# Nanobody swaps against an Arcanobacterium YlxR family protein

Target, a YlxR family protein from Arcanobacterium: MCSSQCAPTREPVRTCVGCREKSTQRALIRLKLVAGQVMADNEGAIPGRGAWIHPVSSCYDIAQKRHAFARAFKTQSADTRAYAHWLNERGSQASTSHEGG

Starting nanobody, numbered sequentially along the chain: QVQLQESGGGLVQAGGSLRLSCAVSGISSLPNIMYWYRQAPGKQRELVAIIRKDGKPLYADSAKGRFTISRDNTKNTVYLQMDNLKPEDTAVYYCNALREDYSYWGQGTQVTVSS

Every structure and binding outcome here was predicted, and none came from an experiment.

## Serine 103 to glycine

Honestly, the serine 103 to glycine mutant looked like a big step backward for predicted binding. In the nanobody's CDR3, Ser103 had paired backbones with target Thr9, while hydrogen-bonding to and packing against target Glu11. The mutant had no reliable pose, perhaps because glycine removed the hydroxyl and loosened the backbone.

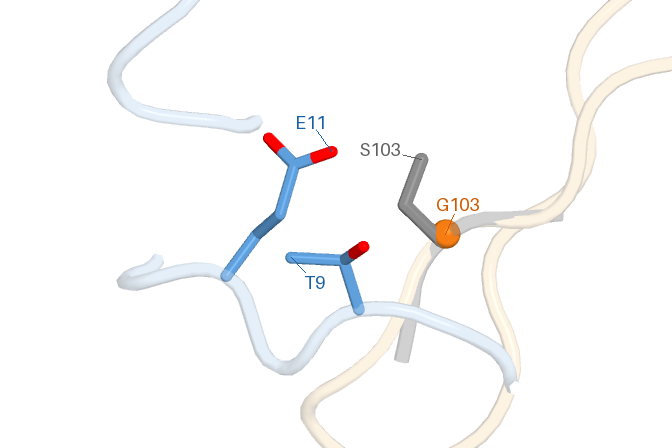
Serine 103 to glycine laid onto the earlier pose near Thr9 and Glu11, with the old side chain gray, the new one orange and target residues blue. Dashes in these pictures mark polar contacts in a single prediction; some don't hold up in repeat predictions, and the text doesn't count them.

## Serine 103 to histidine

Per the model, serine 103 to histidine probably impaired recognition of the target severely. No dependable pose emerged. Histidine can hydrogen-bond, but its ring may have been too bulky for serine's place beside target Thr9 and Glu11.

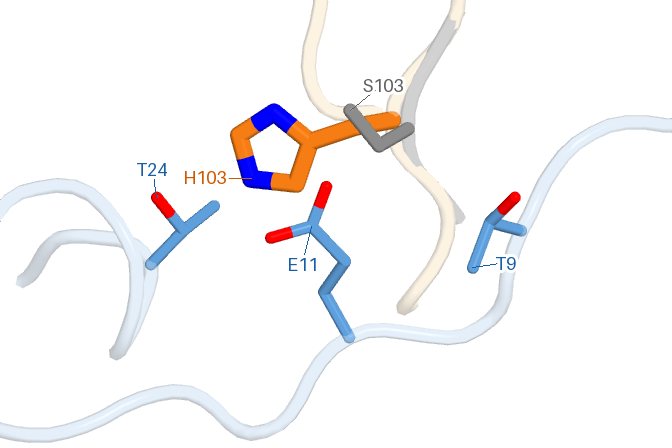
Serine 103 to histidine laid onto the earlier pose, with target Thr9, Glu11 and Thr24.

## Serine 103 to threonine

It seemed that serine 103 to threonine was favorable to predicted binding, and this mutant became the working design. Thr103 kept serine's contacts, added a hydrogen bond to the backbone of target Thr9 and packed against target Thr24. Elsewhere, binder Tyr35 and Trp105 reached target Ala27 and Arg26, respectively. Threonine likely suited the site because it retained the hydroxyl, added only a methyl group and favors an extended backbone.

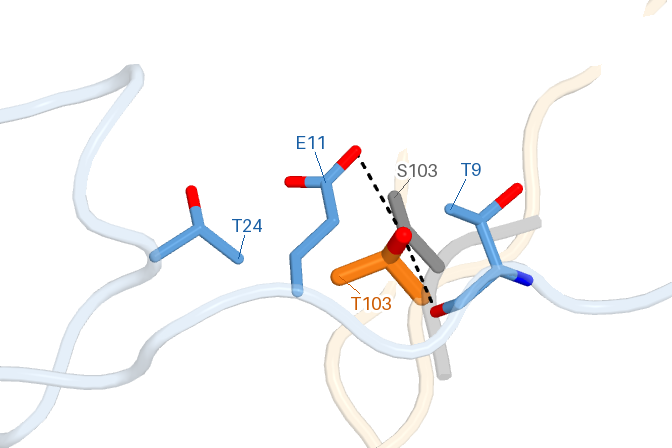
Serine 103 to threonine, with target Thr9, Glu11 and Thr24.

## Aspartate 54 to lysine and tyrosine 59 to histidine

The mutant combining aspartate 54 to lysine with tyrosine 59 to histidine looked like an improvement in the prediction, and both CDR2 swaps were carried forward. Binder position 54 made no lasting contact before or after, and position 59 only grazed target Val56 either way.

The changes lay elsewhere: binder Arg52 gained hydrogen bonds to target Ser23 and the Lys22 backbone, binder Asp61 packed against target Val56, and binder Tyr35 lost its bond to target Ser23. The benefit may have been indirect, and neither swap could be credited alone.

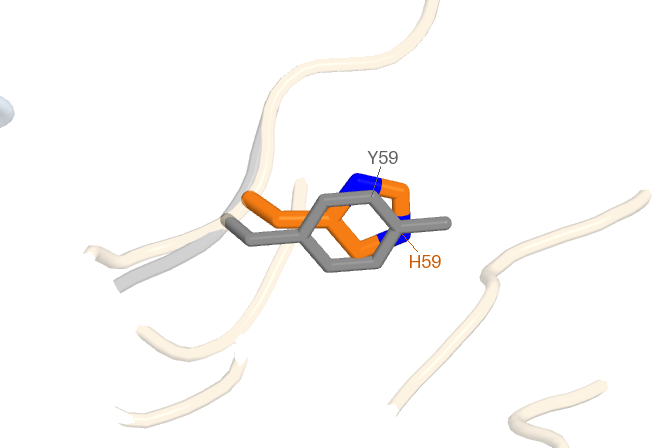
Tyrosine 59 to histidine, with no target residue near enough to be drawn.

## Isoleucine 50 to threonine and histidine 59 to arginine

Per the model, isoleucine 50 to threonine with histidine 59 to arginine probably impaired recognition, so neither was kept. In CDR2, Ile50 had packed against target His54, a contact the smaller, more polar threonine did not hold. Binder Arg59 still only brushed target Val56, and the bond to target Ser23 passed from binder Arg52 back to Tyr35. Lost packing was a plausible cause, though the swaps were not separated.

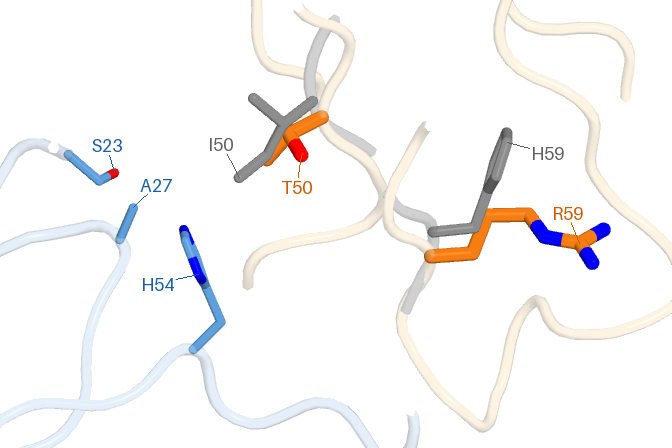
Isoleucine 50 to threonine and histidine 59 to arginine, with target Ser23, Ala27 and His54.

## Aspartate 101 to glutamate

It seemed that aspartate 101 to glutamate, placed in the working design, was inconsequential for predicted binding, and it was not adopted here. This CDR3 residue kept its backbone pairing with target Glu11, and the longer side chain formed a salt bridge with target Arg10. Such bridges can yield little, since both charges must shed water.

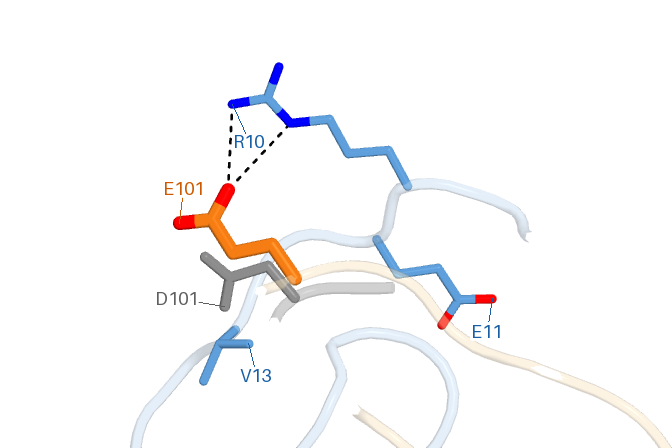
Aspartate 101 to glutamate, with target Arg10, Glu11 and Val13.

## Isoleucine 50 to phenylalanine and proline 57 to alanine

The mutant with isoleucine 50 to phenylalanine and proline 57 to alanine looked like a major setback in the prediction and was dropped. It could not be placed reliably on the target. Binder Ile50 had rested against target His54, whereas binder Pro57 had no stable contact. The larger ring may have crowded its neighbors, or CDR2 may have needed proline's rigidity.

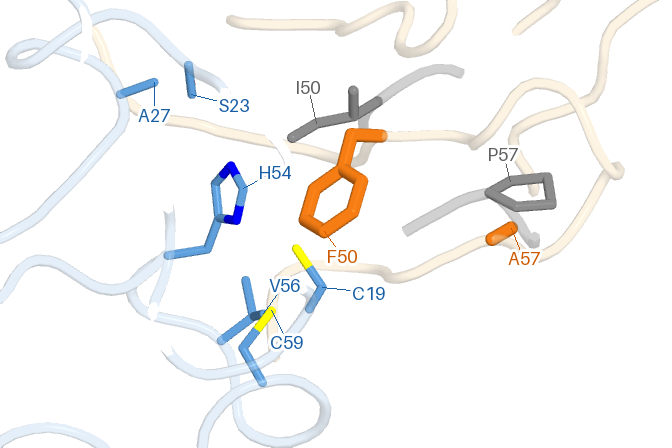
Isoleucine 50 to phenylalanine and proline 57 to alanine, with target residues including His54, Val56 and Cys59.

## Isoleucine 33 to methionine and aspartate 101 to glutamate

Per the model, isoleucine 33 to methionine with aspartate 101 to glutamate probably enhanced recognition, and both entered the working design. In CDR1, Ile33 had only skimmed target Lys22, but the longer, flexible methionine packed against target Glu21. Binder Glu101 again bridged to target Arg10.

Binder Asn32 and Tyr35 gained hydrogen bonds to target Glu21 and Ser23, respectively, and binder Leu98 packed against that serine. Binder Arg52 lost its bonds to target Lys22 and Ser23, and binder Asp61 left target Val56. Since glutamate alone had changed little, methionine likely made the difference, alone or in partnership with it.

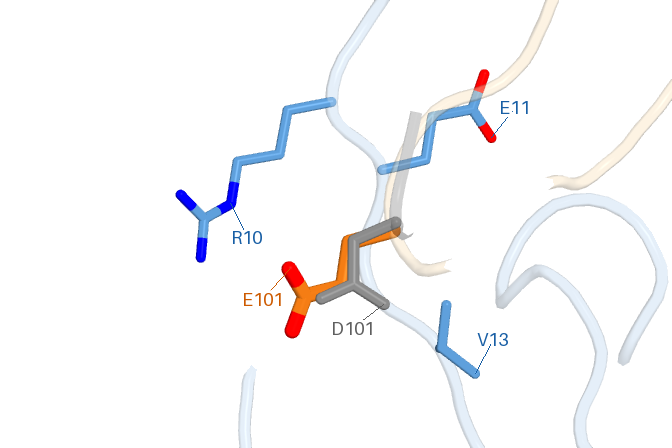
Aspartate 101 to glutamate in the double mutant, with target Arg10, Glu11 and Val13.

## Asparagine 32 to serine

It seemed that asparagine 32 to serine was unfavorable to predicted binding, so asparagine stayed. The CDR1 hydrogen bond to target Glu21 disappeared, as did binder Met33's packing on that residue. Serine was probably too short to replace the amide, whose bond may also have steadied the loop.

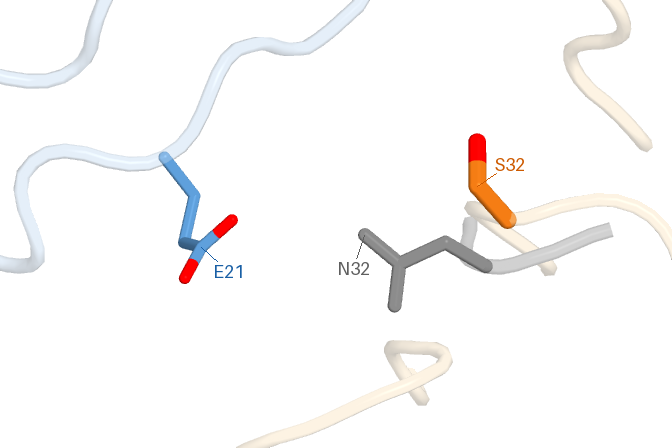
Asparagine 32 to serine, with target Glu21.

## Arginine 52 to histidine and tyrosine 104 to lysine

Honestly, the mutant with arginine 52 to histidine and tyrosine 104 to lysine looked far poorer in the prediction and was discarded. It gave no trustworthy pose. In CDR2, Arg52 had packed against and formed a salt bridge with target Glu21, while Tyr104 in CDR3 had lain against target Pro8. Aromatic rings pack well on proline and lysine is a poor substitute, but either swap could have been responsible.

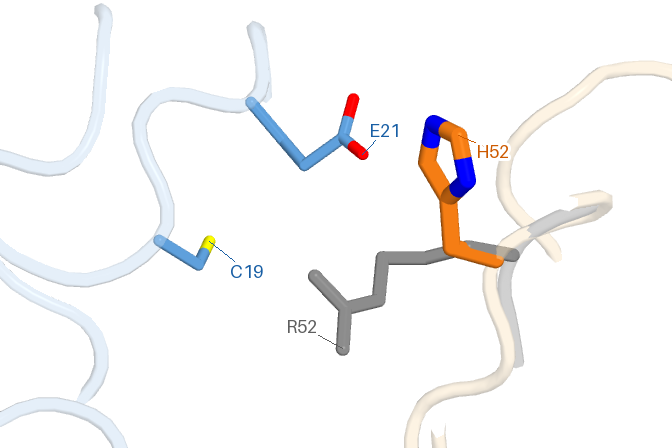
Arginine 52 to histidine laid onto the earlier pose, with target Cys19 and Glu21.

## Arginine 52 to alanine

Per the model, arginine 52 to alanine probably left recognition intact, and the working design stayed as it was. Alanine gave up the salt bridge but still packed against target Glu21, and binder Asp61 gained packing on target Ser57. The bridge thus appeared dispensable, so its loss alone was unlikely to explain the previous mutant.

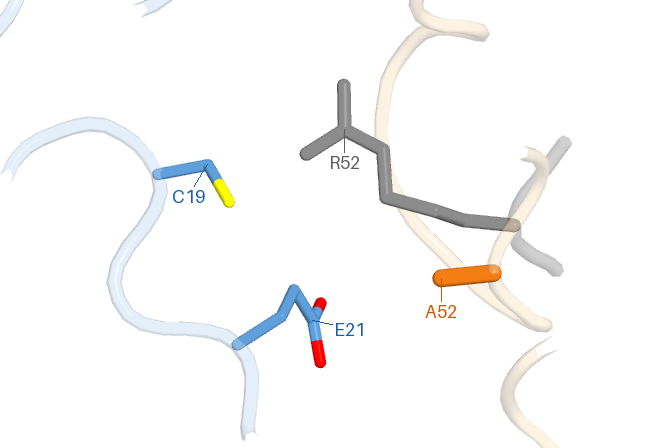
Arginine 52 to alanine, with target Cys19 and Glu21.

## Tyrosine 35 to phenylalanine and arginine 52 to isoleucine

It seemed that tyrosine 35 to phenylalanine with arginine 52 to isoleucine was highly unfavorable to predicted binding, and neither was retained. In CDR1, Phe35 still packed against target Ala27 but lacked tyrosine's hydrogen bonds to target Ser23 and the Thr24 backbone. Binder Ile52 touched target Glu21 without a salt bridge. New packing by binder Met33 on target Lys22 and Ser23, and by binder Leu58 on target Cys19, did not compensate.

With alanine tolerated at position 52, the missing hydroxyl was the likelier cause, although isoleucine's branched shape could have contributed.

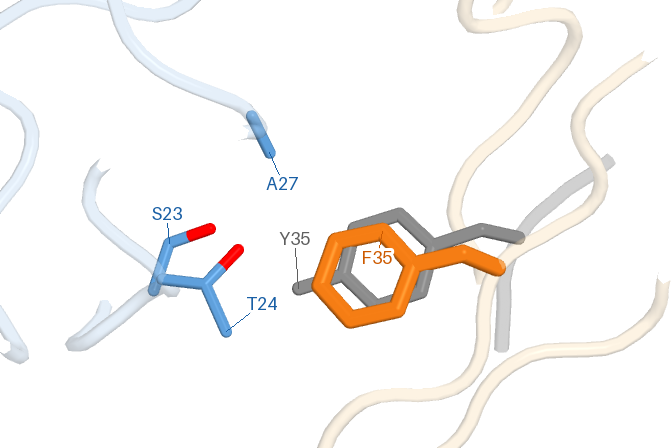
Tyrosine 35 to phenylalanine, with target Ser23, Thr24 and Ala27.

## Leucine 58 to aspartate and leucine 98 to proline

The mutant with leucine 58 to aspartate and leucine 98 to proline looked like a long step backward in the prediction and was set aside. No convincing pose remained. In CDR2, Leu58 had packed against target His54 and Cys59, and in CDR3, Leu98 had covered target Val13, Ser23 and Thr24. Aspartate may have buried a charge, and proline may have distorted the base of CDR3.

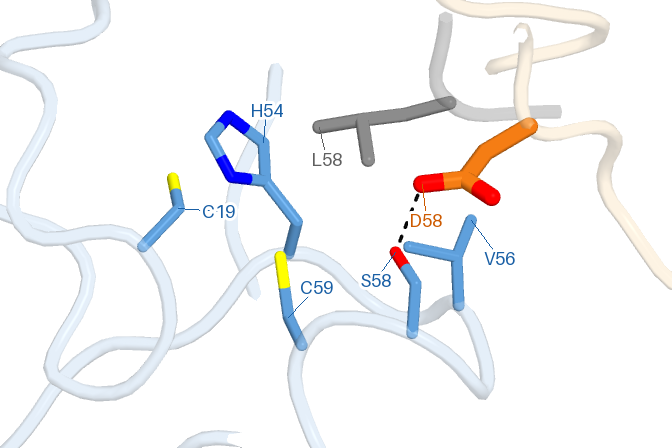
Leucine 58 to aspartate, with target residues including Cys19, His54 and Cys59.

## Isoleucine 50 to phenylalanine and leucine 58 to glycine

Per the model, isoleucine 50 to phenylalanine with leucine 58 to glycine probably left recognition about the same, and the working design was unchanged. Binder Phe50 packed against target His54 and also Val56, while binder Gly58 gave up leucine's packing and just grazed target Val56 and Ser58. Binder Arg52's salt bridge and binder Asp61's bond to the target Ser57 backbone were lost. Removing leucine may have made room for the ring, which would fit phenylalanine's earlier poor showing with Leu58 present.

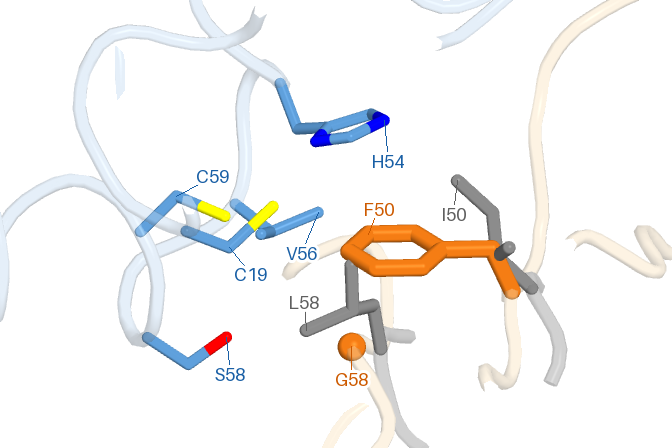
Leucine 58 to glycine and isoleucine 50 to phenylalanine, with target residues including His54, Val56 and Ser58.

## Leucine 58 to phenylalanine and arginine 99 to leucine

It seemed that leucine 58 to phenylalanine with arginine 99 to leucine was very unfavorable to predicted binding, so both were left out. Binder Phe58 kept target Cys59 and reached Cys19, Val56 and Ser58, but left His54. Position 99 in CDR3 had no persistent contact either way, yet its neighbor Leu98 lost target Val13. The contacts did not clearly explain so large a drop.

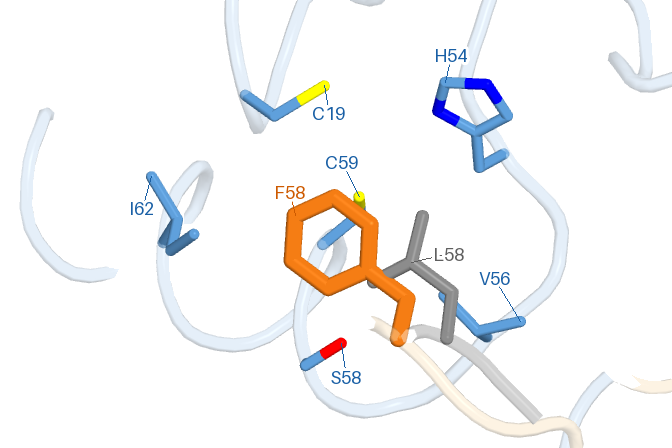
Leucine 58 to phenylalanine, with target residues including Cys19, Val56, Ser58 and Cys59.

## Methionine 33 to tyrosine and histidine 59 to isoleucine

Honestly, the mutant with methionine 33 to tyrosine and histidine 59 to isoleucine looked much worse in the prediction and was not kept. Binder Tyr33 packed against target Lys22 instead of Glu21, while binder Ile59 remained at the fringe of target Val56. Binder Asn32 lost its bond to target Glu21, and binder Leu98 lost target Ser23. The stiff ring may have displaced CDR1, though the swap at 59 could also have mattered.

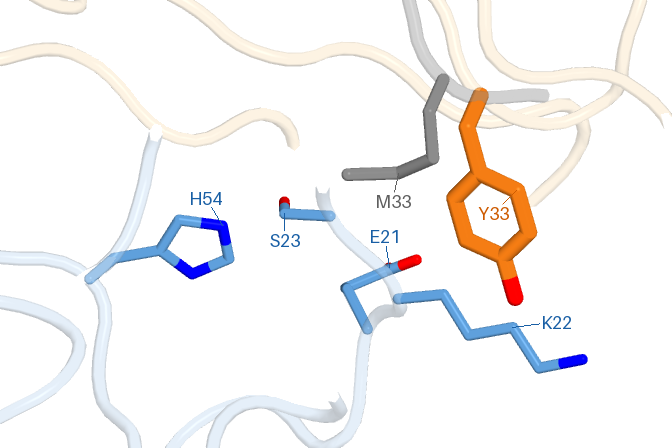
Methionine 33 to tyrosine, with target Glu21, Lys22, Ser23 and His54.

## The final design and what the target favored

The best design carried isoleucine 33 to methionine, aspartate 54 to lysine, tyrosine 59 to histidine, aspartate 101 to glutamate and serine 103 to threonine. It was predicted to bind far better than the starting nanobody, with a confidently modelled interface.

Final sequence: QVQLQESGGGLVQAGGSLRLSCAVSGISSLPNMMYWYRQAPGKQRELVAIIRKKGKPLHADSAKGRFTISRDNTKNTVYLQMDNLKPEDTAVYYCNALREEYTYWGQGTQVTVSS

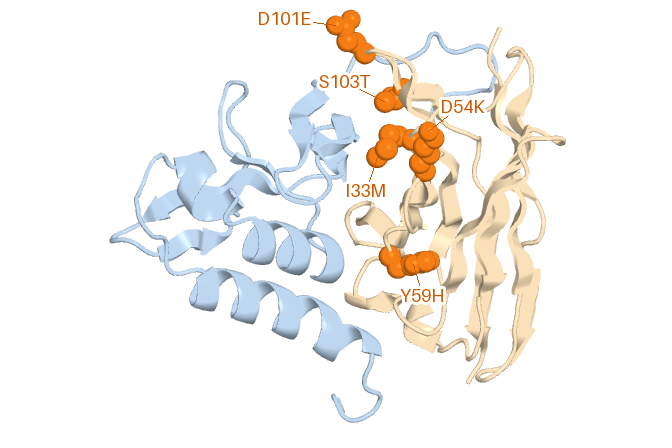
The final complex, with the target pale blue, the binder pale orange and side chains that differ from the start as orange spheres.

Along the target's Pro8 to Glu11 loop, the predictions favored CDR3 backbone pairing and a small hydroxyl-bearing residue at binder position 103, threonine above serine. The aromatic rings of binder Tyr102 and Tyr104 covered target Pro8. At the target's Glu21 to Thr24 strand, they favored an amide at binder position 32, a flexible nonpolar chain at 33 and, less certainly, tyrosine's hydroxyl at 35 and leucine at 98. Around target His54, moderate nonpolar bulk shared between binder positions 50 and 58 appeared suitable, with binder Asp61 hydrogen-bonding to target Ser57 nearby.

The predictions argued against glycine or histidine at binder position 103 and serine at 32. Paired swaps also cast doubt on a polar residue at 50, a charge at 58, proline at 98 and rings added at 33, 50 or 58 without making room. Salt bridges to target Arg10 and Glu21 counted for little on their own.